A phenylalanine on a beta strand, among hydrophobic and charged neighbours, is the most distinctive residue of this site on rodent interleukin-33.

The target sequence was: DKMTHFKNSLSKELFMVTKSCASLSTYNNQHVRFIWEDGNYVTNVEDQPKDQEKDKVLLRYYESPYPSSESGDGVDGKMLMVNLSPTKDRDILLHANNKAQSVELQKCKTPLPDQAFFVLHKESSDFVSFECKSNRGMYIGVKDNQLALVEGKNQTSDNIMFKLSLM

The 71-residue minibinder started as: GVSARELREFWRELRRLRRRIIREFRRAKGGDDEDFDEDFDEEEYNEAVYDFMSEAIKRAQRRFVEAFLSR

Folding the sequences together gives this model.
Amino acid sequence: DKMTHFKNSLSKELFMVTKSCASLSTYNNQHVRFIWEDGNYVTNVEDQPKDQEKDKVLLRYYESPYPSSESGDGVDGKMLMVNLSPTKDRDILLHANNKAQSVELQKCKTPLPDQAFFVLHKESSDFVSFECKSNRGMYIGVKDNQLALVEGKNQTSDNIMFKLSLM
Amino acid sequence: GVSARELREFWRELRRLRRRIIREFRRAKGGDDEDFDEDFDEEEYNEAVYDFMSEAIKRAQRRFVEAFLSR
């Protein structure tokens, strides 16, 4: 039954696993914040530790339902993906801008575009990375005390390393 | 810590439960397939399925993500 198989494939697209508030920090223990400035949100990477709720980000975790097609990434050959929001504004999402090689917090229209999703990789016992779903090979990193997109392969891997501490 | 093998087994069990929950969610909505047309909003669907889940399953999914991140 092709129609049933086709509909089962569509129903196995992205599947939300859970959501959480988390503290996000860099390889160098700098803290990532989503800060409201002059009418919009910006990303900021700063040295001082913060323990306030405003210093948290909201992550929604998704699993690709595709069996084995993306094996080798994440647990059991499936990929975990996330989108990221300020905790106070859930309809504002971190958005890859591959043309500018930047990430921007902006309200997205539904359905959410691939630019709002990042593949979550467990890189080591302490660190994860965030690879663009919309442009595989590009990762969230740090440039000029802001989040940016960088190429993640080979020897610059520390710049794409982040620690998530869940609440 | 949780070993990689234990995490994979946990994920397989959780995935089976989630597939059952998706079928139950569709049944609770009356079995209508109209939500799966080309204008379908997957994010709204995923949020609704998540809200349909029991608290025990939500806790299990959270524990999985925590284990994944703690490895």

All structures and outcomes here were computed, with no binding measurements behind them. Each trial modified the incumbent, meaning the best design so far, and only improvements were carried forward.

Trial 1 changed E to D at position 43, in helix 2, and scored above the start, becoming the incumbent. The starting design could not be placed reliably on the target, whereas D43 lay against target L112. The shorter acid may have fitted better beside that loop.

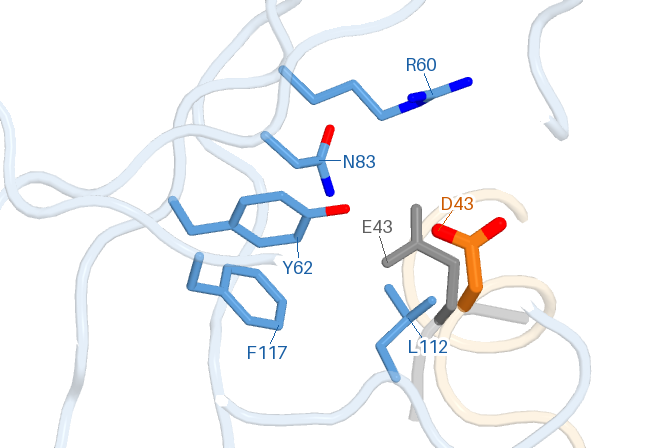
E to D at position 43, with the old side chain gray, the new one orange, and target residues including Y62 and L112 blue. Dashes in these pictures mark polar contacts in a single prediction; the text follows the consensus of the predictions, so the two can differ.

Trial 2 combined R to E at position 12 with R to Y at position 18, both in helix 1, and predicted affinity decreased sharply. R12 had lacked a stable partner, but R18 had touched target F15, hydrogen-bonded to the E13 backbone and paired with E63. The variant had no reliable pose, and neither substitution could be blamed alone.

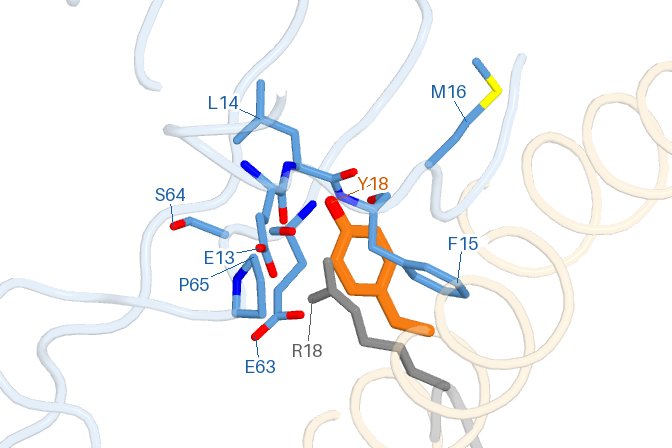
R to Y at position 18, overlaid on the earlier pose near target E13, F15 and E63.

Trial 3, R to H at position 15 plus D to L at position 32, left predicted affinity about unchanged. Histidine rested on target P65, giving up a salt bridge to E63 but escaping the positive K78, effects that may have cancelled. The binder's loop residue L32 only grazed target M3.

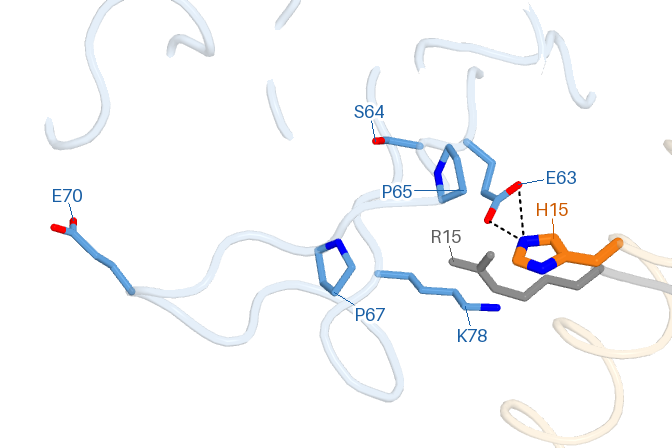
R to H at position 15, near target E63, P65 and K78.

Trial 4 changed F to S at position 64 and was far inferior by the score. F64, in helix 3, had made no lasting target contact, yet the variant no longer docked convincingly. Perhaps the ring supported the binder's own core, as a small polar serine could not.

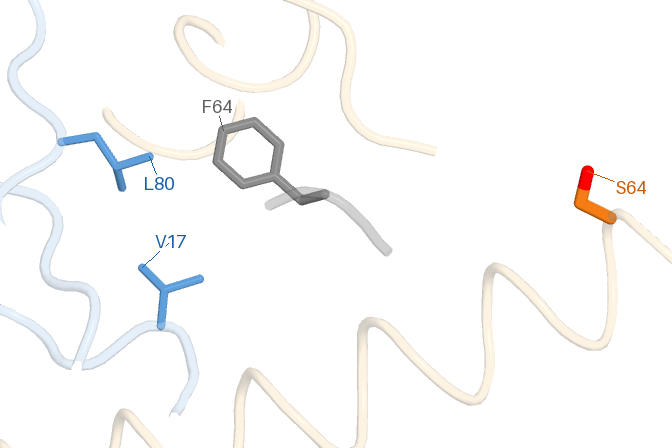
F to S at position 64, overlaid on the earlier pose near target V17 and L80.

Trial 5, F to W at position 68, was predicted to bind more tightly and was kept. This helix 3 residue retained target L80, L120 and K122 and added V75 and H121. The larger indole probably covered that largely nonpolar patch more fully.

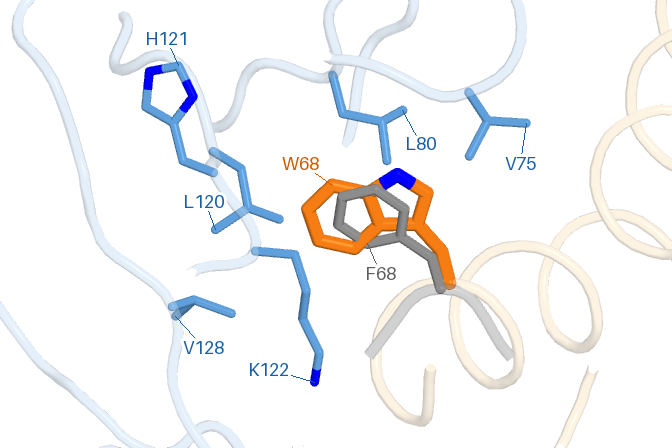
F to W at position 68, with target V75, L80, L120, H121 and K122.

Trial 6 paired D to I at position 33 with Q to M at position 61; predicted affinity increased, and both stayed. The binder's loop went from brushing target K2 to resting on M3 and F6. In helix 3, methionine surrendered a hydrogen bond to the target V17 backbone but lay against both V17 and F15. Either hydrophobic gain could have helped.

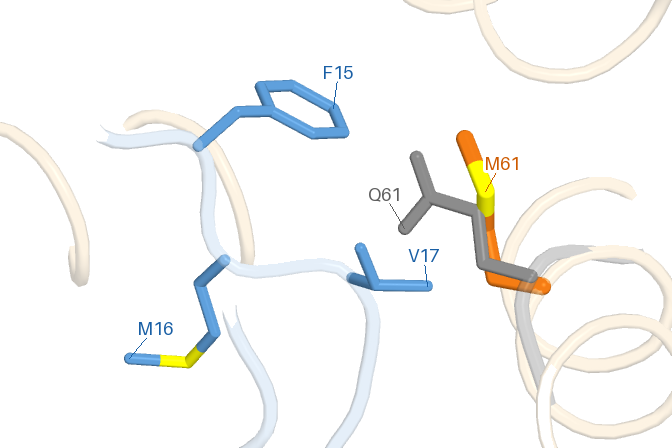
Q to M at position 61, beside target F15, M16 and V17.

Trial 7 changed E to D at position 47 and was expected to give a weaker binder. From helix 2, glutamate had leaned on target M16 and formed salt bridges with K19 and R60. Aspartate lost those bridges and hardly reached M16, suggesting that length mattered as well as charge.

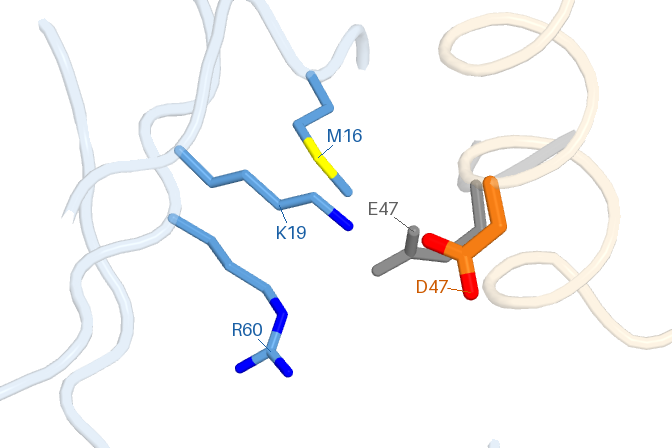
E to D at position 47, with target M16, K19 and R60.

Trial 8, R to W at position 26 with W to H at position 68, scored far below the incumbent. Position 26, in helix 1, lost its contact with target M3. H68 left the target's L80 and L120 patch for D73, and the pose shifted. Losing the indole was a plausible cause, though not an isolated one.

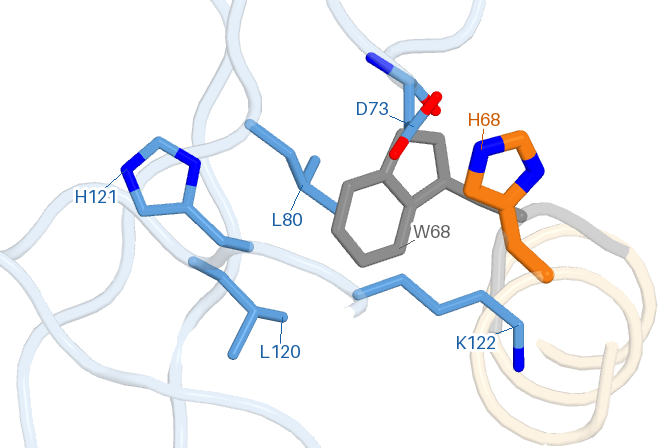
W to H at position 68, with target D73, L80, L120 and K122.

Trial 9 changed R to D at position 18 and scored about level with the incumbent. Aspartate still touched target F15, but put a negative charge near E63 where a salt bridge had been. Contacts also rearranged elsewhere, with binder I21 reaching target F15, which may have compensated.

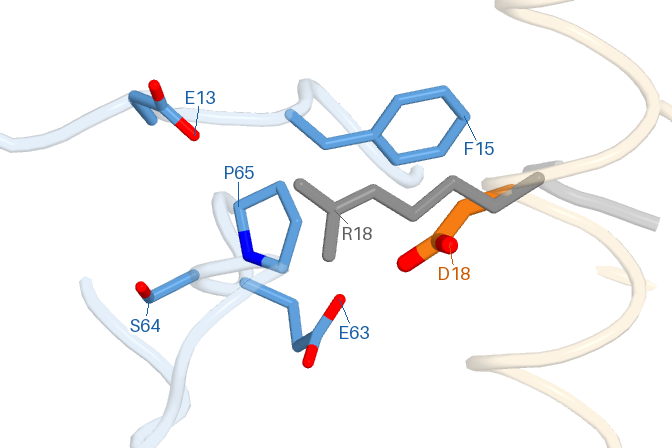
R to D at position 18, near target F15, E63 and P65.

Trial 10, R to K at position 18, was superior by the score and was adopted. Lysine preserved the contact with target F15 and the bridge to E63 while dropping P65. These contacts did not explain the gain.

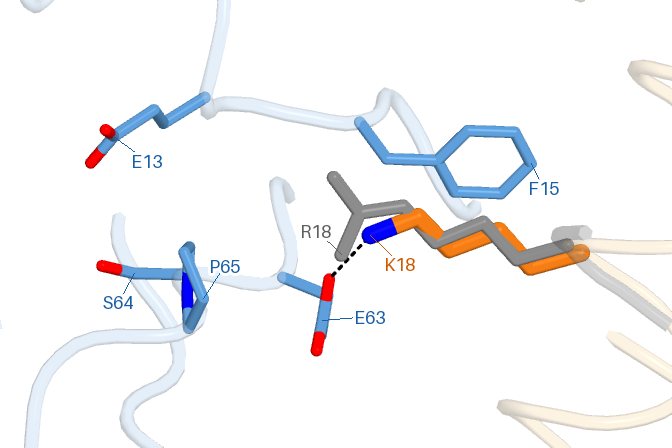
R to K at position 18, near target F15, E63 and P65.

Trial 11 made two reversions, K to R at position 18 and I to D at position 33, and predicted affinity decreased. Arginine kept target F15 and E63 but approached the like-charged K78. Neither residue at position 33 held a stable contact in this comparison. Together with trial 10, that pointed toward the arginine, without clearing the aspartate.

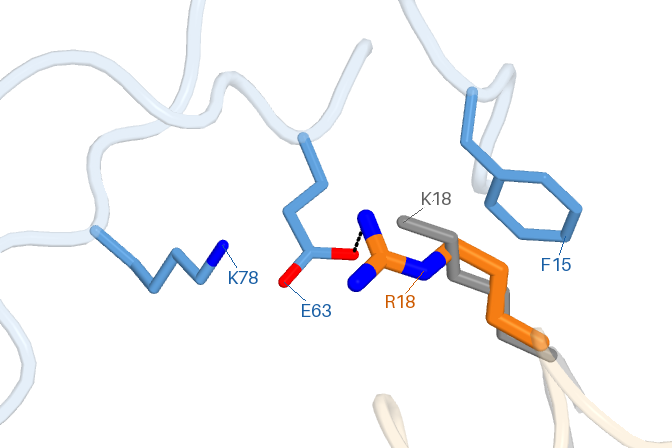
K to R at position 18, with target F15, E63 and K78.

Trial 12 combined K to P at position 18 with E to D at position 42 and was predicted to bind far more weakly. Proline kept target F15 but lost E63. Since aspartate had been tolerated there without that bridge, distortion of helix 1 seemed a likelier problem. In helix 2, D42 traded hydrogen bonds to the target K12 and E13 backbone for a K12 salt bridge and contact with P111, and may also have contributed.

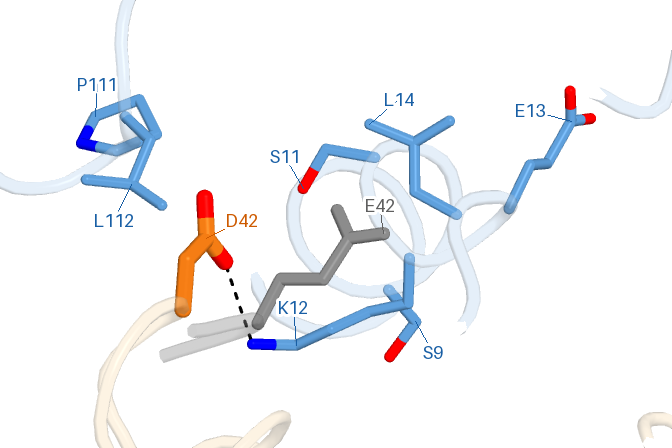
E to D at position 42, near target K12, E13 and P111.

Trial 13, D to H at position 35, made no appreciable difference to predicted affinity. Neither side chain engaged the target from this loop position, which probably explained the tolerance.

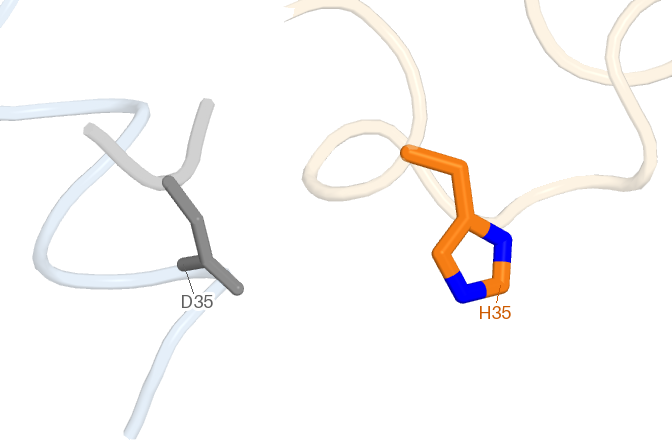
D to H at position 35, with the old binder overlaid on the new pose and no target residue close enough to draw.

Trial 14 changed R to Q at position 71 and roughly tied with the incumbent, so arginine stayed. Both versions of the binder's terminal residue lay against target K122, a contact that apparently needed no positive charge.

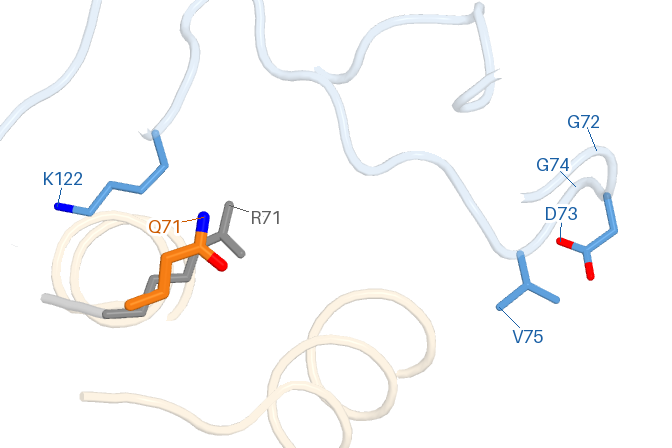
R to Q at position 71, near target D73 and K122.

Trial 15 joined E to S at position 38 with E to Y at position 42, giving an expected stronger binder that became the incumbent. In the loop, S38 skimmed target K7, where glutamate had found no partner. Y42 gave up the hydrogen bonds to the target backbone and lay across S11 and K12, while binder R12 and R15 gained salt bridges to target D76. Aromatic packing or reduced negative charge may have helped, but the substitutions were not tested separately.

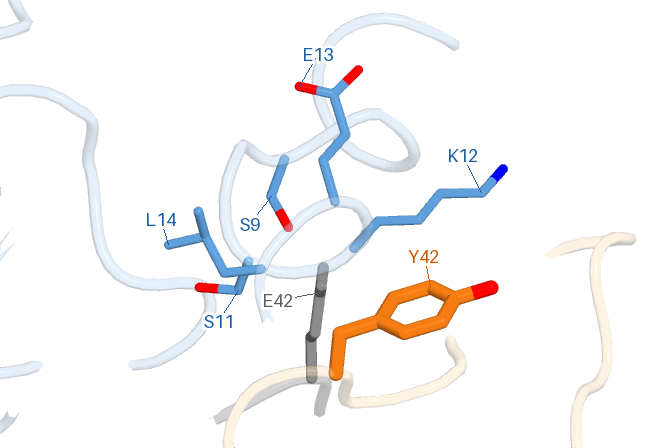
E to Y at position 42, beside target S11, K12 and E13.

Trial 16, R to T at position 62, scored below the incumbent. From helix 3, arginine had reached target L166 and hydrogen-bonded to the M167 backbone. The shorter threonine bonded to target T18 instead, apparently an insufficient replacement.

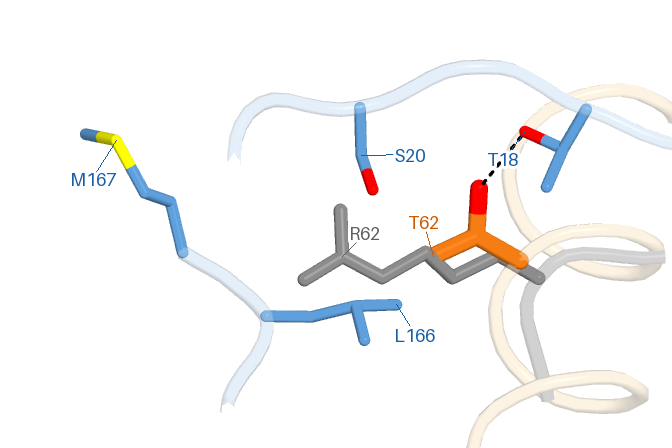
R to T at position 62, with target T18, L166 and M167.

The best design overall came from trial 15. It scored far above the start, had a confidently predicted interface, and read: GVSARELREFWRELRRLKRRIIREFRRAKGGDIEDFDSDFDYDEYNEAVYDFMSEAIKRAMRRFVEAWLSR

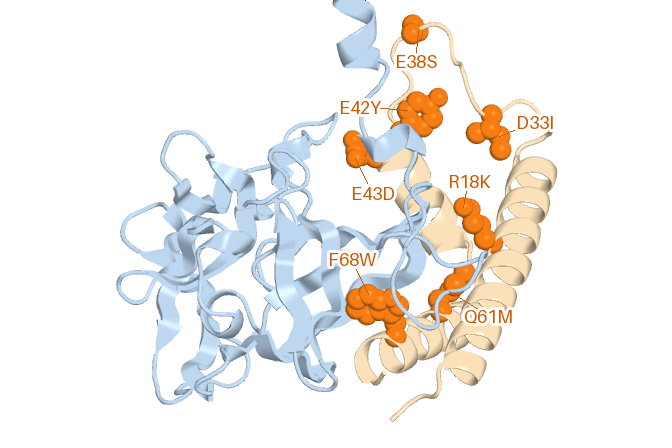
The final complex, with the target pale blue, the binder pale orange, and side chains that differ from the start as orange spheres.

For this target, the predictions favored hydrophobic coverage of two patches. Binder W68 covered target L80 and L120 through K122, with binder W11 alongside, and tryptophan outperformed phenylalanine at position 68. Target F15 and V17 were covered by the binder's L14, I22, M53 and M61, although none of these was tested alone.

Around those patches, the preferred side chains seemed to depend on reach: a short acid at position 43 beside target L112, a longer one at 47 for target K19 and R60, and arginine at 62 for the target's C terminus. Lysine did best at 18, though its salt bridge appeared dispensable, and tyrosine at 42 was favored together with serine at 38. Positions 35 and 71 tolerated the substitutions tried.

The predictions argued against shortening the side chains at 47 or 62, and against serine in place of binder F64, even though that ring made no stable target contact. Proline at 18 and histidine at 68 also looked worth avoiding, on the less certain evidence of paired substitutions.